Edits to a nanobody designed against ribonuclease VapC

The target was VapC, a bacterial ribonuclease that serves as the toxin in toxin–antitoxin systems. The site was a mostly helical surface where hydrophobic and aromatic side chains lay among arginines and acidic residues.

Target sequence: MKVVVDTSVWSLALRRNRTLEESPQILRLRELIADDRVALLGVIRQEVLSGIRQIEQFDRLREYLRAFPNLELAIKDYELAAEFYNTCRRNGIQGSNTDFLICAVAHRRGYSILTTDGDFALFGEHLPITLWQ

Starting nanobody sequence: QVQLVESGGGLVQAGGSLRLSCAASGFTFSKLLMGWYRQAPGKQRELVAAINHSGSTDYADFVKGRFTISRGNAKNTVYLQMNSLSVEDTAVYYCATDILFFGSLEAAKYWGQGTQVTVSS

This is the structural model for those sequences.
Amino acid sequence: MKVVVDTSVWSLALRRNRTLEESPQILRLRELIADDRVALLGVIRQEVLSGIRQIEQFDRLREYLRAFPNLELAIKDYELAAEFYNTCRRNGIQGSNTDFLICAVAHRRGYSILTTDGDFALFGEHLPITLWQ
Amino acid sequence: QVQLVESGGGLVQAGGSLRLSCAASGFTFSKLLMGWYRQAPGKQRELVAAINHSGSTDYADFVKGRFTISRGNAKNTVYLQMNSLSVEDTAVYYCATDILFFGSLEAAKYWGQGTQVTVSS
Repeated sequence: MKVVVDTSVWSLALRRNRTLEESPQILRLRELIADDRVALLGVIRQEVLSGIRQIEQFDRLREYLRAFPNLELAIKDYELAAEFYNTCRRNGIQGSNTDFLICAVAHRRGYSILTTDGDFALFGEHLPITLWQ
Repeated sequence: QVQLVESGGGLVQAGGSLRLSCAASGFTFSKLLMGWYRQAPGKQRELVAAINHSGSTDYADFVKGRFTISRGNAKNTVYLQMNSLSVEDTAVYYCATDILFFGSLEAAKYWGQGTQVTVSS
């Protein structure tokens, strides 16, 4: 079963000089990569790459991320993301279009979400998503 | 599944040379942080040499100048050229990697089974 790894986890994993006291999410990411269980959305690929200023690092990261096939989206993914946005808005919960696209994609495919962003716990109170612990 | 396979060990006379190789399979991104470790009987495993994504190398003090780590033409293949071997180099040699973009050998979870190097006087 695939897991959607959001930008927050990728950004944490791209920090240099990490110690053995890395977060549970980074340890989990290593396991997911090794088991070929990472689902990579195009918008996440874009966000991760857009954070890299140096051309040489950008090119290297781009090649690294090409090891993860791009998850193909359907119209229903975008429509459900809009429904999820409205559901959370009615309950006073704010999020980005990218956040709700992640939720919709994960829901429709039965994938869980690996994130360090606490907003996803709030989304989970109103949306049918599964967060990795 | 990511797997690491070492080869090239054997018996060699003191002053001789061996070339070890390590091939990673199961995931195809290029230029992993790779390292060679060794463990002699009754001793702790110790770093011998490392090569990072940019090709920069690092060597333990005891092997600098005699050994050379390099990348092969195939993705995620590395070599350890070992020259001027002495009895003190007798050990099982392991390769190791981390699969993160800016990985750490201290956090490496993927080890080979090892290849025996025996140096006779």

Residues are numbered sequentially along each chain, without an antibody numbering scheme. Each round edited the parent sequence, meaning the best design up to that point. All structures and binding effects were computed, and experiments would be needed to confirm them.

In round 1, Ser30→Asn (CDR1), His53→Gln (CDR2) and Leu100→Asp (CDR3) were predicted to destabilize the complex and were discarded. Binder Leu100 had rested against target Leu29 and Arg30, and binder His53 against target Arg60, while Ser30 had no regular partner. The variant could not be placed reliably, but a carboxylate may have been costly in leucine's partly nonpolar setting.

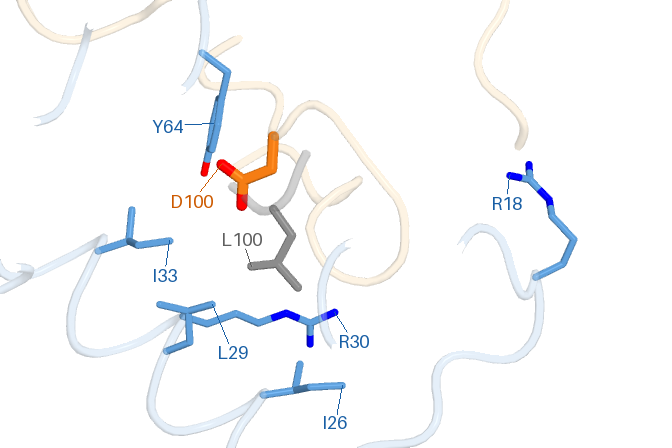
Leu100→Asp, with the old side chain in gray, the new one in orange, and target residues including Leu29 and Arg30 in blue. Only one of the repeated predictions is pictured each time, with dashes for its possible hydrogen bonds; the text goes by what most predictions agree on, which may be fewer bonds.

Round 2 made the single CDR3 edit Ile99→Val, which was predicted to stabilize the complex and entered the parent sequence. Isoleucine had contacted target Arg30, Ile33 and Ala34. Valine dropped the Ala34 contact but kept the others, along with a backbone hydrogen bond to target Tyr64. The smaller branched side chain may have fitted more easily, although the contacts alone did not explain the gain.

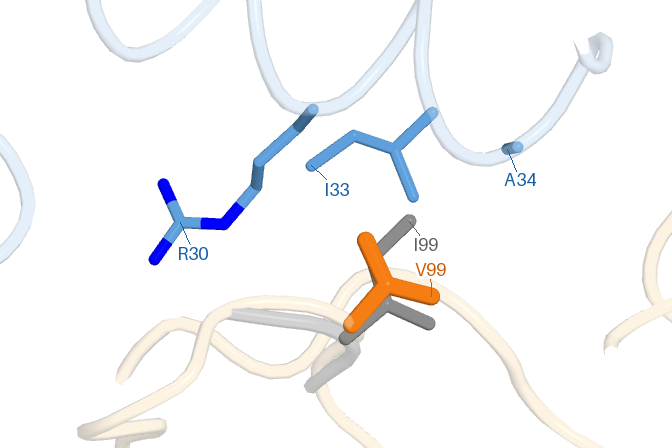
Ile99→Val beside target Arg30, Ile33 and Ala34.

Thr28→Met (CDR1) and Gly103→Ala (CDR3) followed in round 3, were predicted to stabilize the complex, and were kept. Threonine had only grazed target Ala67, whereas the longer, nonpolar methionine lay against Tyr64, Ala67 and Phe68. Gly103 had brushed target Arg18, and alanine made no lasting contact. Elsewhere, binder Phe27 reached target Asp36 and binder Lys31 engaged target Glu63, while binder His53 lost a hydrogen bond to target Arg60. Added hydrophobic burial was a plausible cause, but neither edit was tested alone.

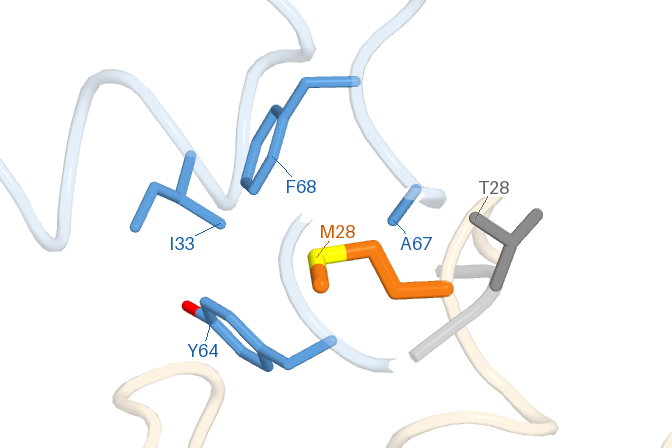
Thr28→Met with target Tyr64, Ala67 and Phe68.

Round 4 combined the reversions Met28→Thr and Val99→Ile with Lys109→Asp (CDR3), a set predicted to destabilize the complex greatly and not retained. No dependable structure emerged. Besides undoing two accepted edits, the set replaced a lysine that had lain along target Arg30. Any attraction between aspartate and that arginine was apparently too little to compensate.

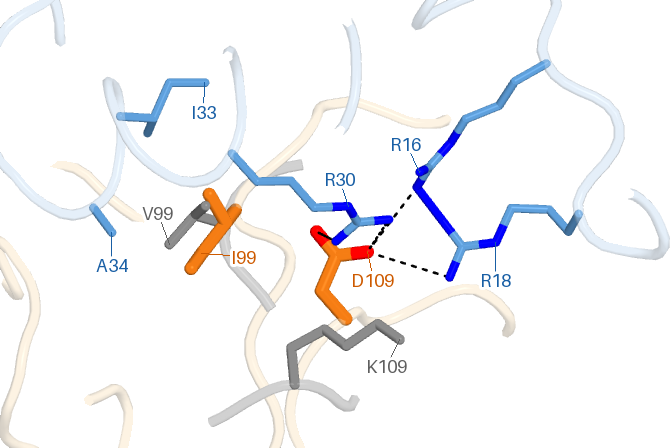
Val99→Ile and Lys109→Asp near target Arg30, Ile33 and Ala34.

In round 5, Lys31→Thr (CDR1) with Leu100→Asn and Glu106→Tyr (CDR3) was predicted to destabilize the complex severely, so the parent sequence stood. Binder Lys31 had formed a salt bridge with target Glu63 and a hydrogen bond to its backbone, while binder Glu106 had only skimmed target Arg18. The new arrangement was uncertain, but losing the charge pair and making position 100 polar could both have hurt.

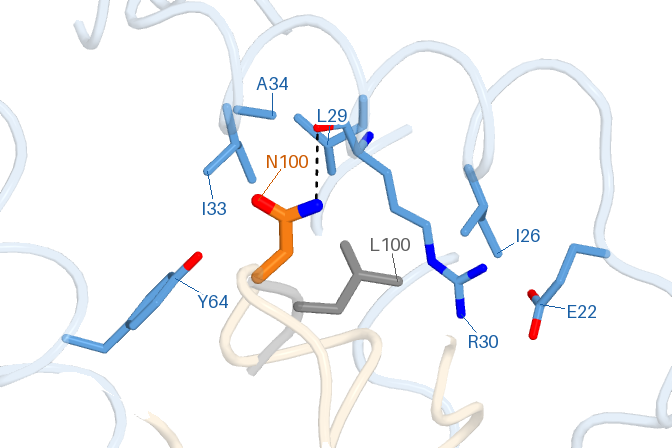
Leu100→Asn with target Leu29, Arg30 and Ile33.

Phe27→Asp (CDR1), Phe102→Val and Tyr110→Arg (both CDR3), tried in round 6, were predicted to destabilize the complex strongly and were dropped. In the parent sequence, Phe27 had covered target Ile33, Asp36, Ala67 and Phe68, Phe102 had met target Leu14, and Tyr110 target Ala34. No trustworthy model resulted. Removing the rings probably cost nonpolar packing, and the new aspartate may have been repelled by target Asp36.

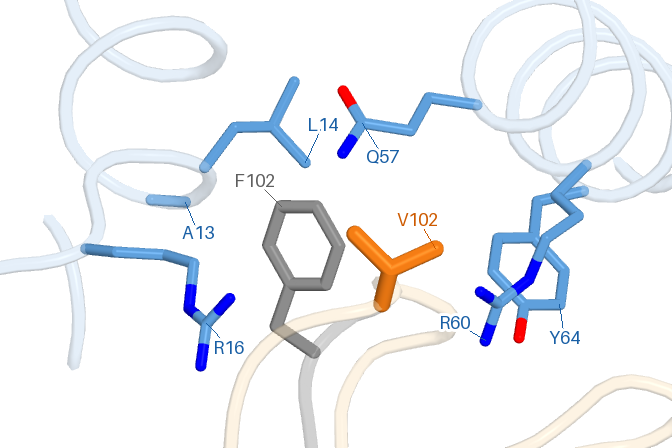
Phe102→Val near target Leu14, Arg16 and Arg60.

Round 7 introduced Asp98→Asn, Leu100→Val and Glu106→Arg in CDR3. They were predicted to destabilize the complex by a wide margin and were not kept. The variant's contacts could not be assigned, but neutral asparagine could not reproduce the salt bridge from binder Asp98 to target Arg30. The added positive charge may also have suited this arginine-rich site poorly, and valine offered less reach than leucine.

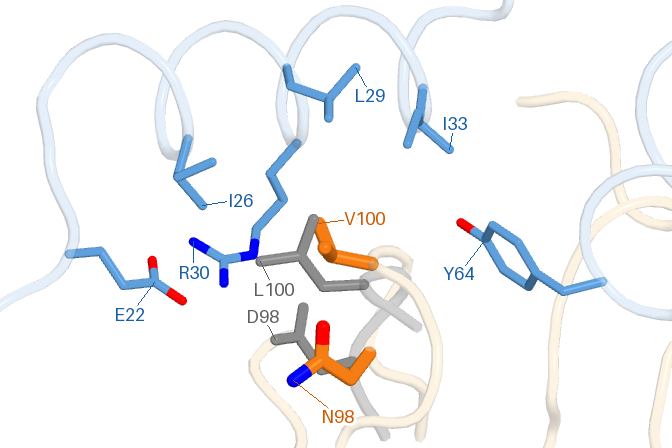
Leu100→Val and Asp98→Asn with target Leu29 and Arg30.

The round 8 edits, Phe27→Glu, His53→Glu and Val99→Phe, were predicted to destabilize the complex, leaving the parent sequence unchanged. Binder Glu53 gained a salt bridge to target Arg60, but Glu27 held none of phenylalanine's contacts. Binder Phe99 touched target Ile33 and Ala34 but no longer Arg30, and the binder's framework Gln1 lost its backbone hydrogen bond with target Ala34. These losses seemed to outweigh the new charge pair.

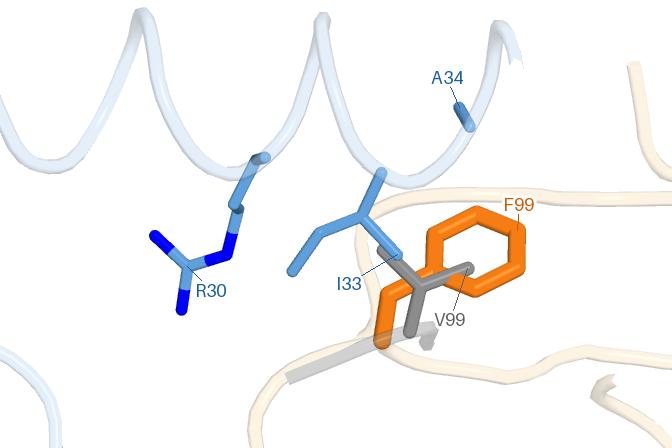
Val99→Phe beside target Arg30, Ile33 and Ala34.

In round 9, Phe27→Ile with the CDR3 edits Phe101→Gly and Phe102→Leu was predicted to destabilize the complex greatly and was set aside. Binder Phe101 had nestled among target Leu14, Arg60, Leu61 and Tyr64, none of which glycine engaged. The nanobody shifted, leaving its Ile27 on target Ala34 and its Leu102 on target Leu14 and Tyr64. New contacts in the shifted position apparently could not replace the aromatic packing.

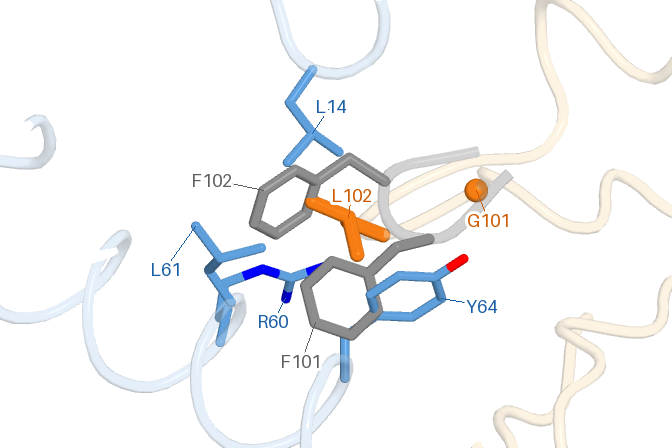
Phe102→Leu and Phe101→Gly near target Leu14, Arg60, Leu61 and Tyr64, with the old binder superposed on the new pose.

Phe101→Trp, made alone in round 10, was predicted to destabilize the complex and was rejected. Tryptophan kept no consistent contact with phenylalanine's partners, and binder Phe27 and Lys31 lost contacts with target Ile33 and Glu63, respectively. Together with round 9, this suggested a pocket that phenylalanine filled and the larger indole could not readily enter.

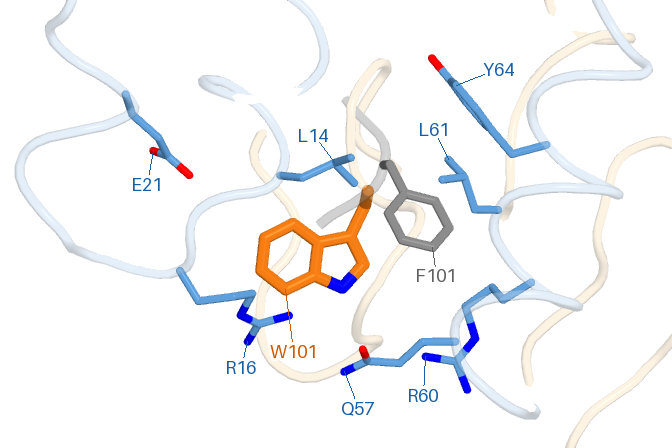
Phe101→Trp with target Leu14, Arg60, Leu61 and Tyr64.

Round 11 brought Phe27→Trp, Phe102→Tyr and Lys109→Phe, which were predicted to stabilize the complex and were carried forward. Binder Trp27 stayed against target Asp36, Ala67 and Phe68 and hydrogen-bonded to the Ile33 backbone, as an indole NH can and a phenyl ring cannot. Binder Tyr102 exchanged packing with target Leu14 for a hydrogen bond to target Arg30, against which Phe109 lay as lysine had. Binder Tyr110 lost touch with target Ala34. Keeping rings while adding hydrogen bonds may have helped, though no edit was isolated.

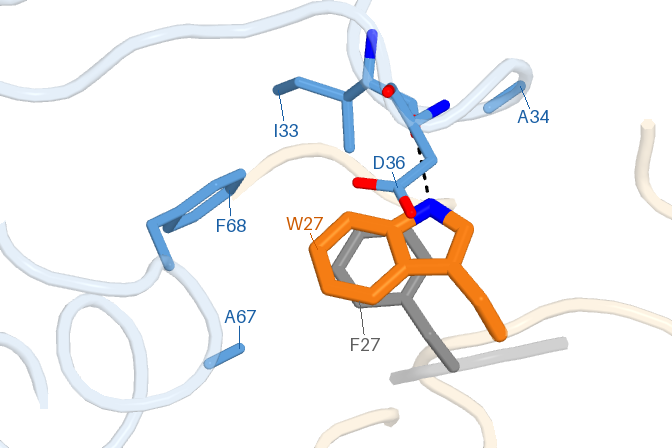
Phe27→Trp among target Ile33, Asp36, Ala67 and Phe68.

In round 12, Ser30→Arg, His53→Ser and Ser104→Asn, one in each CDR, were predicted to stabilize the complex and joined the parent sequence. Binder position 30 had no regular contact before or after. Ser53 gave up histidine's faint touch on target Glu63, and Asn104 just reached target Arg18 and Arg60, which serine had not. These marginal changes did not explain the improvement.

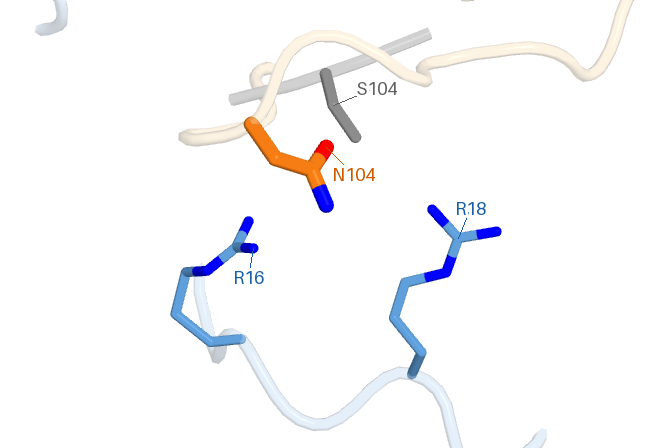
Ser104→Asn near target Arg16 and Arg18.

Val99→Gly, Asn104→Tyr and Tyr110→Arg, the CDR3 edits of round 13, were predicted to destabilize the complex sharply and were discarded. In the parent sequence, Val99 now contacted target Arg30, Ile33 and Ala34, and Tyr110 leaned on the same arginine. The variant's placement was unresolved. Glycine probably removed packing and loosened the loop, and Arg110 may have brought like charges together.

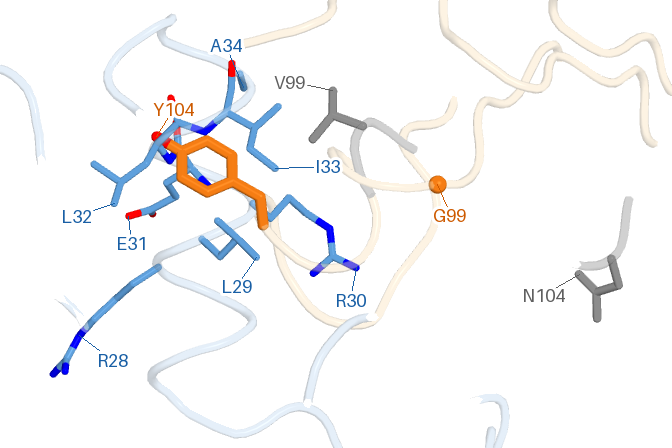
Asn104→Tyr and Val99→Gly with target Arg30, Ile33 and Ala34, the variant superposed on the earlier design's pose.

Round 14 tested Trp27→Phe, Lys31→Pro and Asn104→Asp, which were predicted to destabilize the complex greatly and were not adopted. Binder Phe27 reached only target Ala34, Pro31 lost lysine's hold on target Glu63 and Ala67, and Asp104 found no partner. Binder Met28 also left target Ile33 and Tyr64. Because phenylalanine had packed well at position 27 earlier, proline may have distorted CDR1.

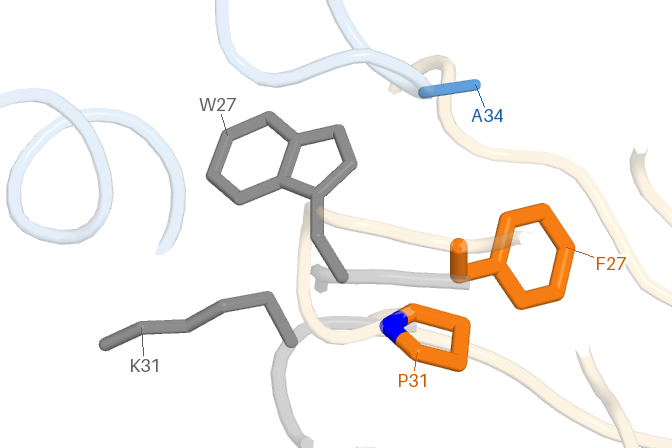
Trp27→Phe and Lys31→Pro with target Ala34, the old binder superposed on the new pose.

In round 15, Asp98→Gly and Tyr102→Phe were predicted to destabilize the complex strongly, and the parent sequence was retained. Binder Asp98 had paired with target Arg30, and Tyr102 had by then formed a backbone hydrogen bond to target Arg60. No reliable structure was obtained, but since earlier designs had tolerated Phe102, loss of the salt bridge or added loop flexibility seemed the likelier cause.

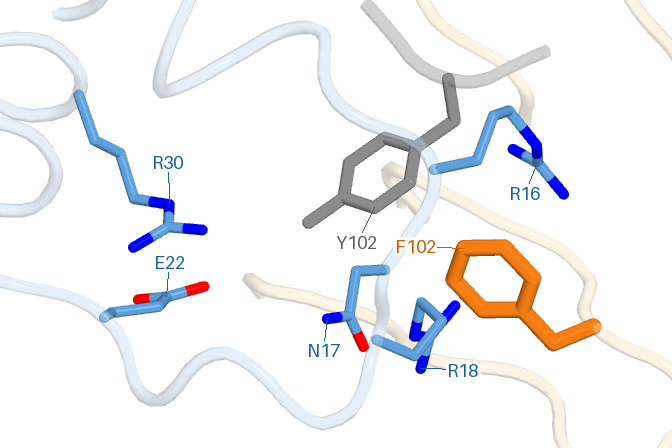
Tyr102→Phe with target Arg16, Arg18 and Arg30, the variant superposed on the earlier design's pose.

The best design was that of round 12, carrying Phe27→Trp, Thr28→Met, Ser30→Arg, His53→Ser, Ile99→Val, Phe102→Tyr, Gly103→Ala, Ser104→Asn and Lys109→Phe. It was predicted to form a far more stable complex than the starting nanobody, with a confidently modelled interface.

Final nanobody sequence: QVQLVESGGGLVQAGGSLRLSCAASGWMFRKLLMGWYRQAPGKQRELVAAINSSGSTDYADFVKGRFTISRGNAKNTVYLQMNSLSVEDTAVYYCATDVLFYANLEAAFYWGQGTQVTVSS

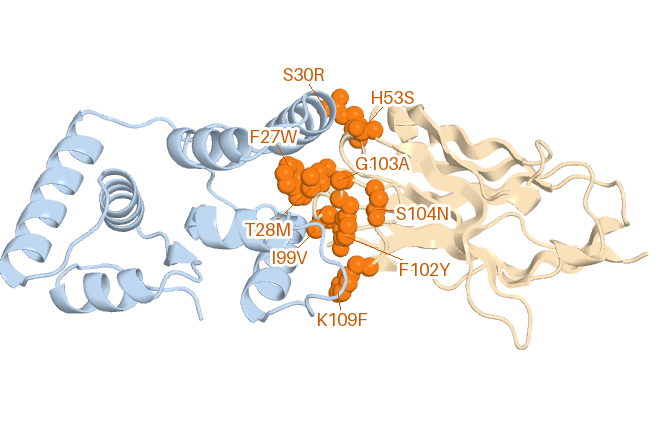
The whole final complex, with the target in pale blue, the binder in pale orange, and side chains that differ from the start as orange spheres.

Overall, the predictions favored an interface carried by CDR1 and CDR3. In CDR1, they favored tryptophan at 27 and methionine at 28 over the target patch of Ile33, Tyr64, Ala67 and Phe68, with lysine at 31 facing target Glu63. In CDR3, they favored surrounding target Arg30 with aspartate at 98, valine at 99, leucine at 100 and aromatic rings at 109 and 110. Phenylalanine suited 101, between target Leu14, Arg60, Leu61 and Tyr64, with tyrosine beside it at 102. Only the preferences at 99 and 101 rested on single edits. The predictions disfavored tryptophan at 101, as well as combinations that placed acids at 27, polar residues at 100, proline at 31, arginine at 110, or glycine at 98, 99 or 101.